Tuning a nanobody against a hydrogenase maturation protease

The target was a bacterial hydrogenase maturation protease of family A31: MKTAIMGFGNPVRSDDAVGIYVIEELRKKLPETEDISIFDMGTAAFEVLFGLKGHDRIILVDAVLNSNEPVGTLFKVPAEEVMKAPQDDPMVFLHGMKWDQALSYTKKIMQDEYPEDIQVYLVAIENTKLEVDLSDEVKDAGDKIVQHILEDLKLPIPS

The starting binder was a nanobody: DVQLVESGGGLVQPGGSLRLSCAASGRNFSKRAMGWFRQAPGKAREFVVAIGGGVIMEDAVSLEGRFTISRDNAKNTVYLQINSLRPEDTAVYYCASTDGKGGISRAELMKSAYWGQGTLVTVSS

This is the structural model for those sequences.
């Protein structure tokens, strides 16, 4: 099973950097293998196609604004929930992600090659000031995402 | 007209695991947001984890990822798997459900949700 892990965010915008923080922590803790690819996507959300191609399992990590939840709240979301946002979906904040249109476009391009296992981790934030540090709450949430991902990669998926 | 019954609590040793269940009655179970809260002696009720529309929301800061929610729509039941139990996890655990409106929201679950009676989890050596 080949896994791609993509972190999104702006490293100089405080808590908007949590996705970048997570992938940097994963690079420190994971052995480099042909089965695991770690991508720093930064703010280049439409390049998601290059990370999807050739992988069976996709993990996306990003921050989310306007969730109305405390800073540091963690969301674990199948990508389909982000892309198929019906009008009666109470989680409207999911549908303004900078990469969601890129995923929809990529799905049309890749057709049968599009990986169906795409898991999204989001961290609720409020602070996007021009700063390099994460708040304590967001850093702790990022560390939990690292833990979740490490556990998922070490354990076989039950059938 | 939603009723919730929690079960699965009990006495467990540190490091152990427990699976709590919340059986729900009423219509549209699969469309409701469901959540778990807990209240330790002398403390305010605090959010643990919630599920709605395939989305899981958790408080990653306070719970260290040891709490996993799942849902079985065929049985109208939501579960809370608690691993690596610690004495600090001792609390009454409550299940909450929305009335089919509102999303997965800590505030909506606290304010407008239906609640069960709770199930006691005691972690002691």
């Amino acid at each position: 099973m080949k896994t791609a892990i993509m972190g999104f965010g702006n490293p100089v915008r405080s808590d908007d950097a949590v996705g970048i923080y997570v992938i940097e922590e994963l690079r420190k803790k994971l052995p480099e293998t042909e089965d695991i690819s770690i991508f720093d996507m930064g703010t280049a959300a439409f390049e998601v196609l290059f990370g999807l191609k050739g992988h069976d399992r996709i993990i996306l990590v990003d921050a989310v604004l306007n969730s109305n939840e405390p800073v540091g709240t963690l969301f674990k979301v199948p990508a389909e929930e982000v892309m198929k946002a019906p009008q009666d979906d109470p989680m409207v904040f999911l549908h303004g992600m900078k990469w969601d249109q890129a995923l929809s476009y990529t799905k049309k391009i890749m057709q049968d090659e599009y990986p169906e296992d795409i898991q999204v981790y989001l961290v609720a934030i409020e602070n996007t000031k021009l700063e390099v540090d994460l708040s304590d709450e967001v850093k702790d949430a990022g560390d939990k995402i690292v833990q979740h991902i490490l556990e998922d990669l070490k354990l076989p998926i039950p059938s | 007209d939603v009723q919730l019954v929690e079960s699965g609590g009990g006495l467990v040793q540190p490091g152990g695991s427990l699976r709590l269940s919340c059986a729900a009655s009423g219509r549209n179970f699969s469309k409701r947001a469901m959540g778990w809260f807990r209240q330790a002696p002398g403390k305010a009720r605090e959010f643990v984890v919630a599920i709605g529309g395939g989305v899981i929301m958790e408080d990653a800061v306070s719970l260290e990822g040891r709490f996993t929610i799942s849902r079985d729509n065929a049985k109208n039941t939501v579960y809370l798997q608690i691993n690596s139990l610690r004495p600090e996890d001792t609390a009454v655990y409550y299940c909450a459900s929305t009335d089919g409106k509102g999303g997965i929201s800590r505030a909506e679950l606290m304010k407008s949700a239906y609640w069960g009676q709770g199930t006691l989890v005691t972690v002691s050596s």

The site centred on the target's strand residues Gly72 to Pro78, flanked by loops bearing Glu69 and Met91 and a helix bearing Glu81. The nanobody's CDR2 loop formed backbone hydrogen bonds along the strand, while CDR3 reached both target loops. Numbering is sequential along each chain and follows no antibody scheme.

All structures and effects on binding here were computed, so they are informed guesses rather than measurements. A script chose the substitutions, and each design was built on and compared with the best so far, called the template.

1. According to the predictions, Ile56Leu+Ser105Lys appeared to compromise binding severely. Binder Ile56 had shared a backbone hydrogen bond with target Lys76, and binder Ser105 had grazed target Glu69. The variant could not be placed reliably on the target, and neither substitution could be blamed alone.

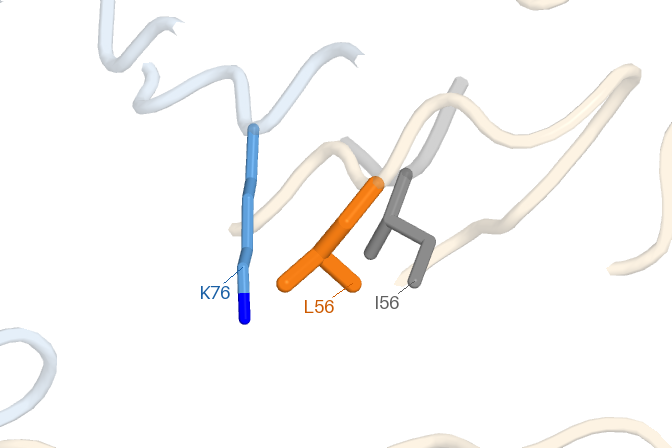
Ile56Leu beside target Lys76, with the old side chain in gray, the new one in orange and the target in blue. Here and below, any dashes link polar atoms that lie close in one sampled model; some don't hold up in repeat predictions, and the text doesn't count them.

2. With the binder carrying Met57Ile, affinity was predicted to fall steeply. The CDR2 methionine had rested against target Glu69, Thr73 and Phe75, and no dependable binding mode remained without it. A shorter, branched side chain may fit this surface less well than flexible methionine.

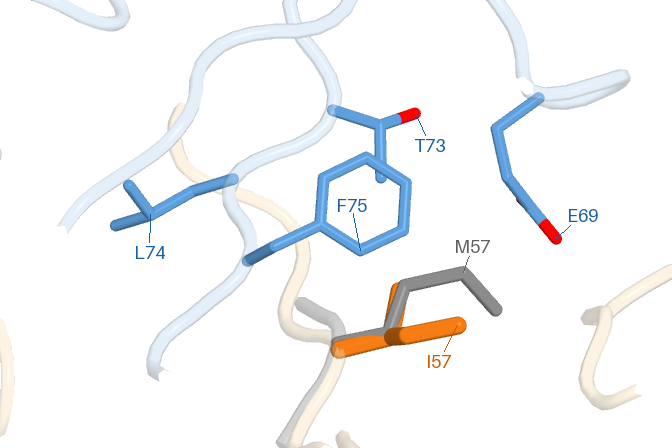
Met57Ile with target Glu69, Thr73, Leu74 and Phe75.

3. Following Glu58Thr+Arg106Leu, predicted affinity dropped far below the template's. Binder Glu58 had paired backbones with target Leu74. In CDR3, Arg106 had formed a salt bridge and a backbone hydrogen bond with target Glu69, leaned on Pro70 and hydrogen-bonded to Thr73. Leucine lacks that charge and polarity, a plausible cause, but the new complex was too uncertain to interpret and the threonine may also have hurt.

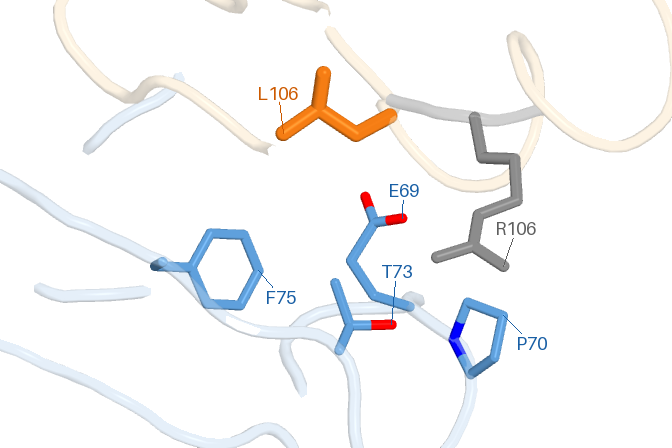
Arg106Leu with target Glu69, Pro70, Thr73 and Phe75.

4. With Gly54Arg, the modelled complex seemed more tightly bound. The CDR2 glycine had only brushed target Lys76 and Pro78. Arginine lay against target Pro78 and Glu81 and formed a salt bridge with the latter, suggesting that a long, positive side chain suits this acidic helix. This design became the template.

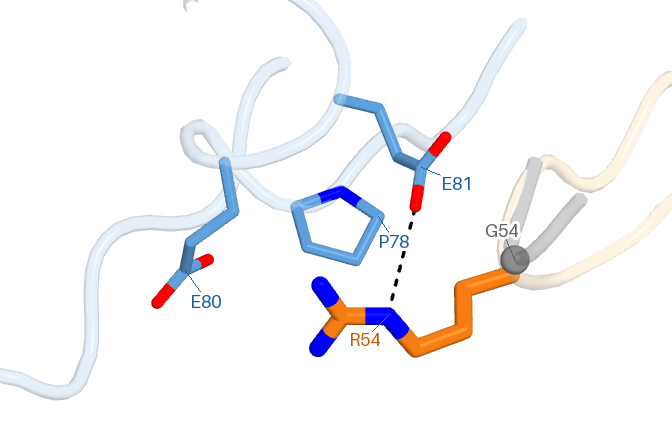
Gly54Arg with target Pro78, Glu80 and Glu81.

5. In the modelling, Gly53Arg appeared to weaken binding greatly. Neither residue at this CDR2 position touched the target consistently, so the contacts did not explain the loss. Arginine may have disturbed the loop's shape in this template.

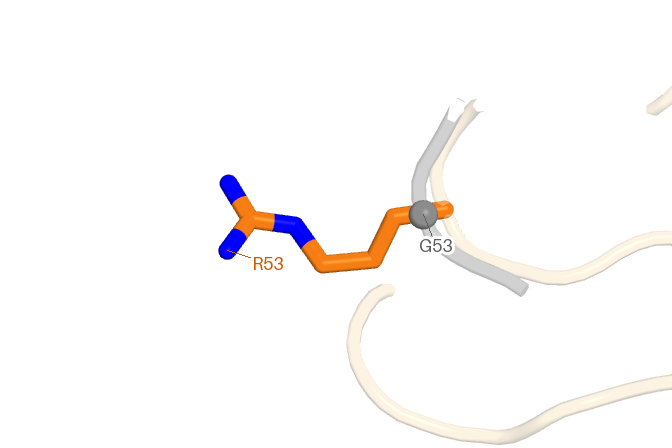
Gly53Arg, with no target residue near enough to draw.

6. When the binder carried Ala107Ser, its expected affinity held roughly steady. This CDR3 position made no lasting target contact before or after, so the added hydroxyl presumably had little to offer. The template kept alanine.

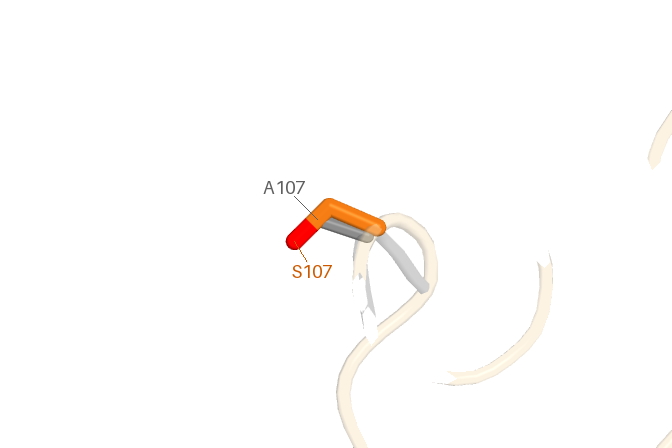
Ala107Ser, with no target residue close enough to show.

7. After Val55Phe, computed affinity decreased sharply. The CDR2 valine had nestled among target Val77, Glu81 and Met91, whereas the variant found no convincing position on the target. The aromatic ring was probably too bulky for that space.

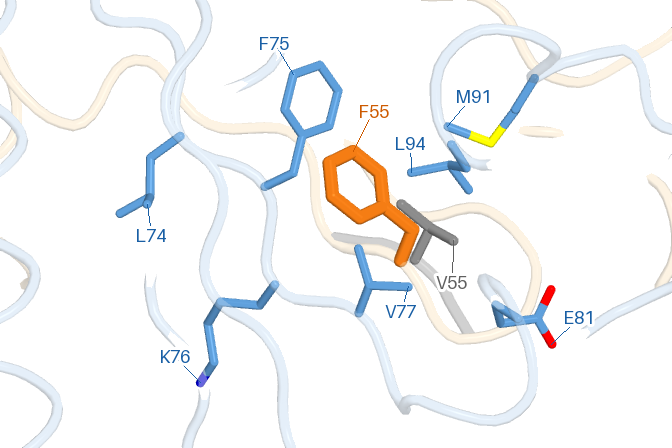
Val55Phe laid onto the earlier design's pose, among target residues including Val77, Glu81, Met91 and Leu94.

8. With Met57Ile, now on the Arg54 template, the predicted complex seemed much more loosely bound. Removing the methionine from target Glu69, Thr73 and Phe75 again left the binder's placement uncertain. The added salt bridge apparently could not compensate.

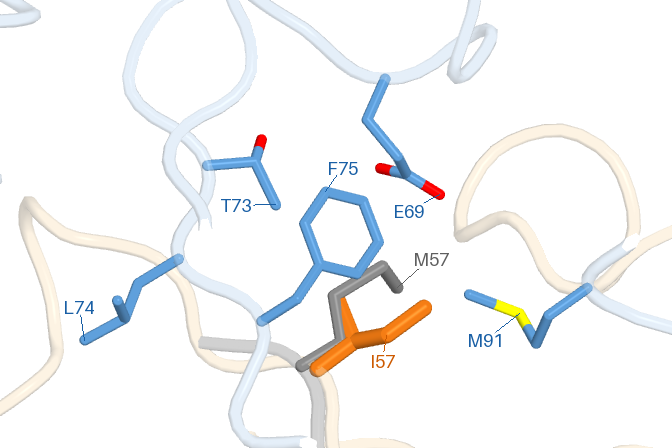
Met57Ile with target Glu69, Thr73, Leu74, Phe75 and Met91.

9. By the calculations, Arg54Lys+Arg106Lys appeared to compromise binding. Binder Lys54 still lay against target Pro78 and Glu81, though its salt bridge moved to Glu80. Binder Lys106 kept only the backbone hydrogen bond to target Glu69. That makes position 106 the likelier culprit, although the two substitutions were not separated.

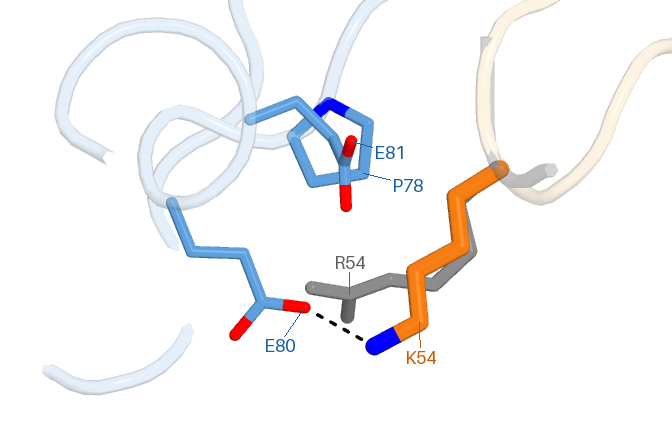
Arg54Lys with target Pro78, Glu80 and Glu81.

10. With the binder carrying Arg106His, affinity was expected to fall a long way. Arginine's network with target Glu69, Pro70 and Thr73 gave way to an unreliable model of the complex. Histidine is shorter and mostly neutral, and probably could not span the same partners.

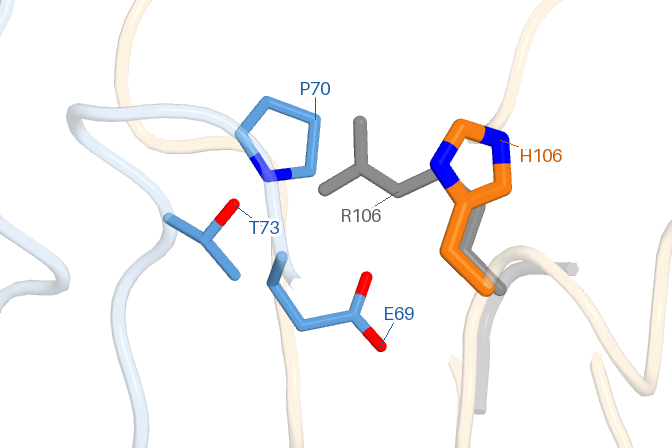
Arg106His with target Glu69, Pro70 and Thr73.

11. Following Ser105Asn, predicted affinity decreased relative to the template. Where the CDR3 serine had skimmed target Glu69, asparagine hydrogen-bonded to it, and binder Ala60 gained contact with target Lys144. These gains did not explain the decline, a reminder that an extra hydrogen bond need not improve a design.

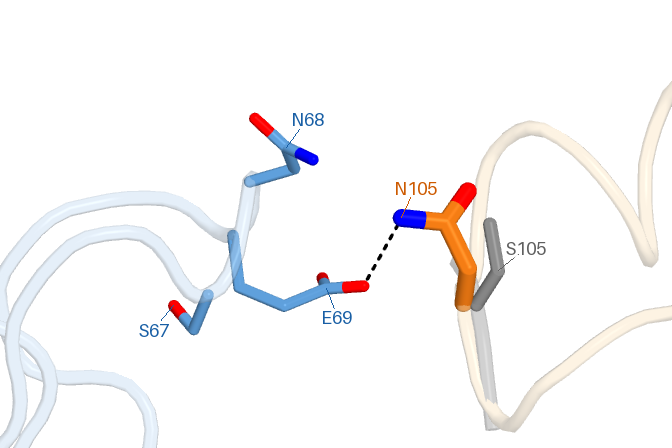
Ser105Asn with target Ser67, Asn68 and Glu69.

12. With Gly52Phe+Val55Ile, the computed complex seemed more tightly bound. In CDR2, Gly52 had made no stable contact, but phenylalanine settled onto target Pro90 and Met91. Binder Ile55 kept valine's partners, target Val77, Glu81 and Met91. Burying more nonpolar surface probably helped, though neither substitution could take sole credit. Both entered the template.

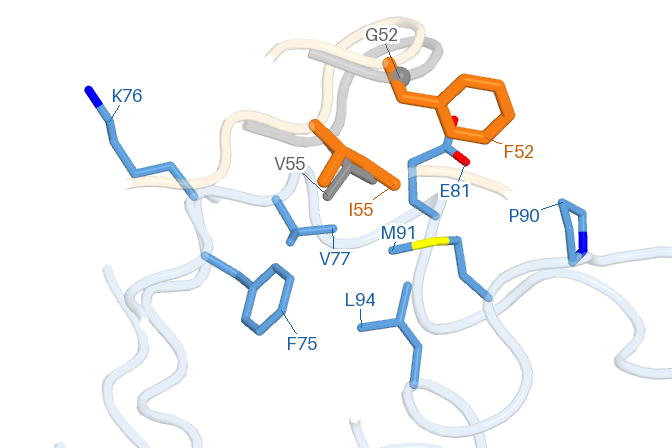
Gly52Phe+Val55Ile among target residues including Val77, Glu81, Pro90 and Met91.

13. According to the predictions, Gly103Asp appeared to damage binding badly. The CDR3 glycine had lightly touched target Pro90 and Met91. Aspartate made no persistent contact, although neighbouring binder Ile104 picked up target Pro90. A charge beside this nonpolar patch may be unwelcome, or the loop may need glycine's flexibility.

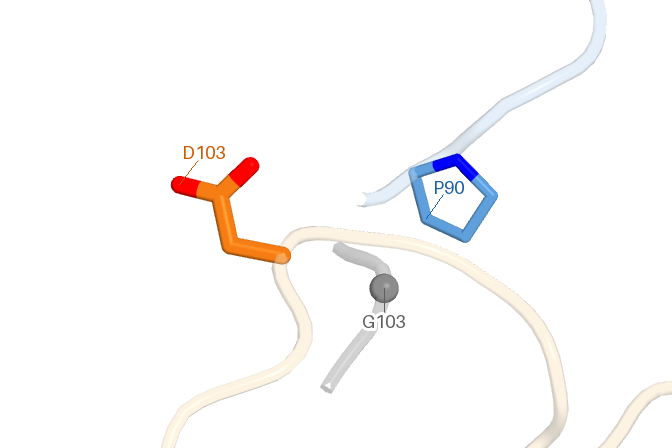
Gly103Asp near target Pro90, with the old binder laid onto the new pose.

14. When the binder carried Phe52Val, its predicted affinity fell heavily. Phenylalanine had covered target Pro90 and Met91, while valine reached only Pro90. Since both side chains are hydrophobic, the ring's size and reach seemed to be what mattered.

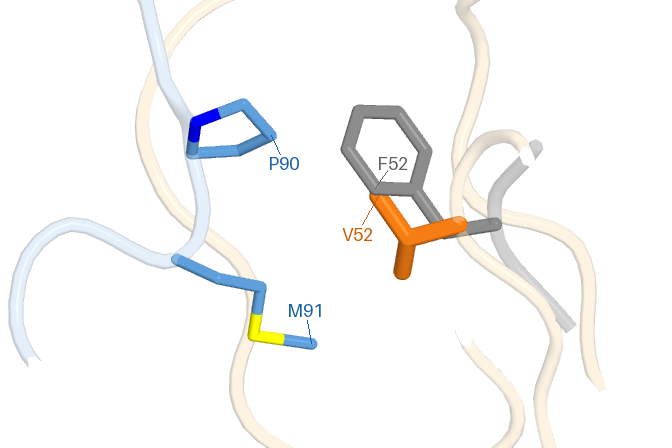
Phe52Val with target Pro90 and Met91.

15. After Arg106Gly, modelled affinity sank far below the template's. The position lost its hold on target Glu69, Pro70 and Thr73. Elsewhere, binder Ile55 and Ala60 came away from target Glu81 and Ala141 respectively, while binder Ile56 pressed against target Lys76 and binder Val61 gained a backbone hydrogen bond to target Lys144. These shifts suggested that the arginine helped position the whole nanobody.

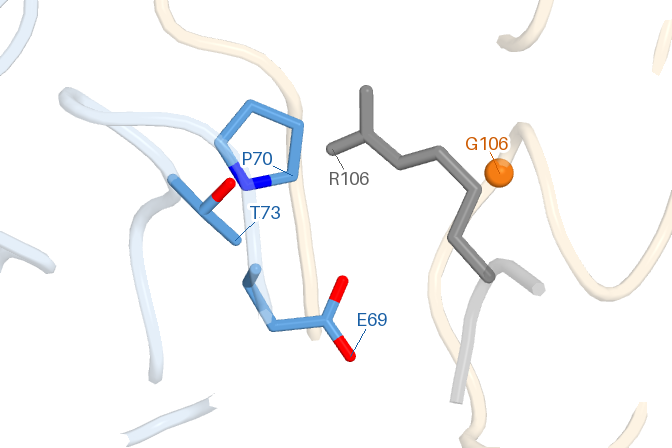
Arg106Gly with target Glu69, Pro70 and Thr73.

16. With Gly53Arg, this time alongside Phe52 and Ile55, the predicted complex seemed more tightly bound. Where glycine had made no regular contact, arginine rested against target Glu81 and formed salt bridges with it and Asp89. Binder Ile55 also reached target Leu94. The same substitution had fared much worse in design 5, so its new neighbours may have turned the loop toward these acids. Arg53 joined the template.

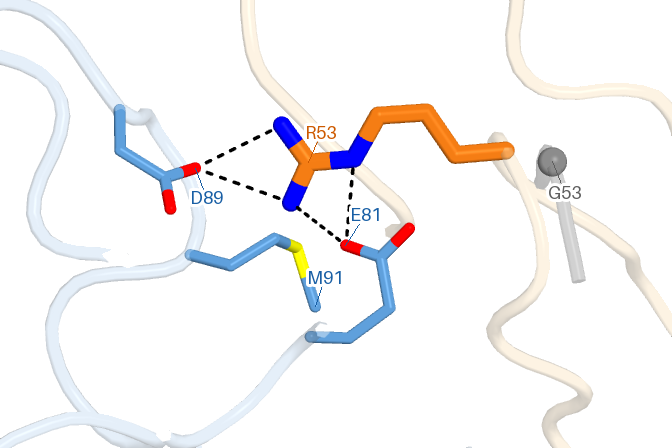
Gly53Arg with target Glu81, Asp89 and Met91.

17. In the modelling, Gly102Arg appeared to boost binding. Both residues at this CDR3 position merely grazed target Pro90, leaving the gain unexplained by contacts. A change in loop shape or longer-range attraction to the acidic target was possible. Arg102 was carried forward.

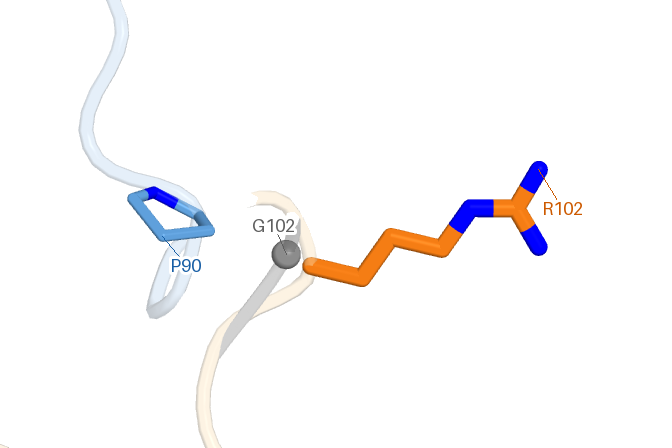
Gly102Arg near target Pro90.

18. With the binder carrying Ile104Val, affinity was predicted to stay about level. Both CDR3 side chains rested on target Met91, so isoleucine's extra carbon seemed dispensable. The template kept Ile104.

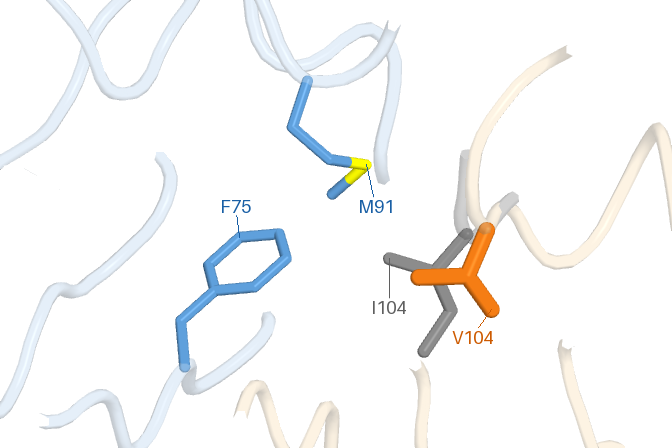
Ile104Val with target Phe75 and Met91.

The best design was number 17, which carried Gly52Phe+Gly53Arg+Gly54Arg+Val55Ile+Gly102Arg. Its interface was modelled with confidence, and it was predicted to bind far better than the starting nanobody.

Its sequence was: DVQLVESGGGLVQPGGSLRLSCAASGRNFSKRAMGWFRQAPGKAREFVVAIFRRIIMEDAVSLEGRFTISRDNAKNTVYLQINSLRPEDTAVYYCASTDGKRGISRAELMKSAYWGQGTLVTVSS

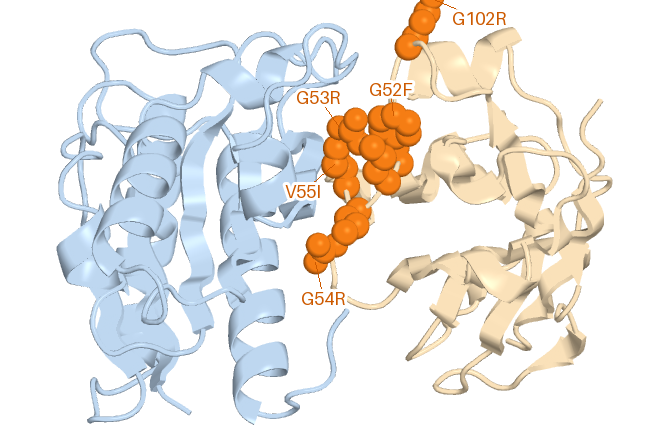
The whole final complex, with the target in pale blue, the binder in pale orange and the side chains that differ from the start as orange spheres.

Against this target, the predictions favored a binder that kept its grip on the strand. Binder Ile56 and Glu58 paired backbones with target Lys76 and Leu74, while binder Met57 lay across target Glu69, Thr73 and Phe75. In the final model, Glu58 also formed a salt bridge with target Lys76 and a hydrogen bond to His148, and framework residues Ala60 and Glu64 made backbone hydrogen bonds to target Lys144 and Gln147. Binder position 106 called for arginine to engage target Glu69, Pro70 and Thr73 together, and every design that replaced it fared worse.

Around that core, the predictions favored hydrophobic cover for target Met91 and its neighbours: a large ring at binder position 52 and medium aliphatic side chains at 55 and 104. They also favored arginines facing the acidic patch, with binder Arg54 finally bridging to target Glu80 and binder Arg53 to target Glu81 and Asp89. Arg53 helped only once Phe52 and Ile55 were present, and Arg102 helped without a clear contact. The binder substitutions they argued against were isoleucine at 57, phenylalanine at 55, valine at 52, aspartate at 103 and, less strongly, asparagine at 105.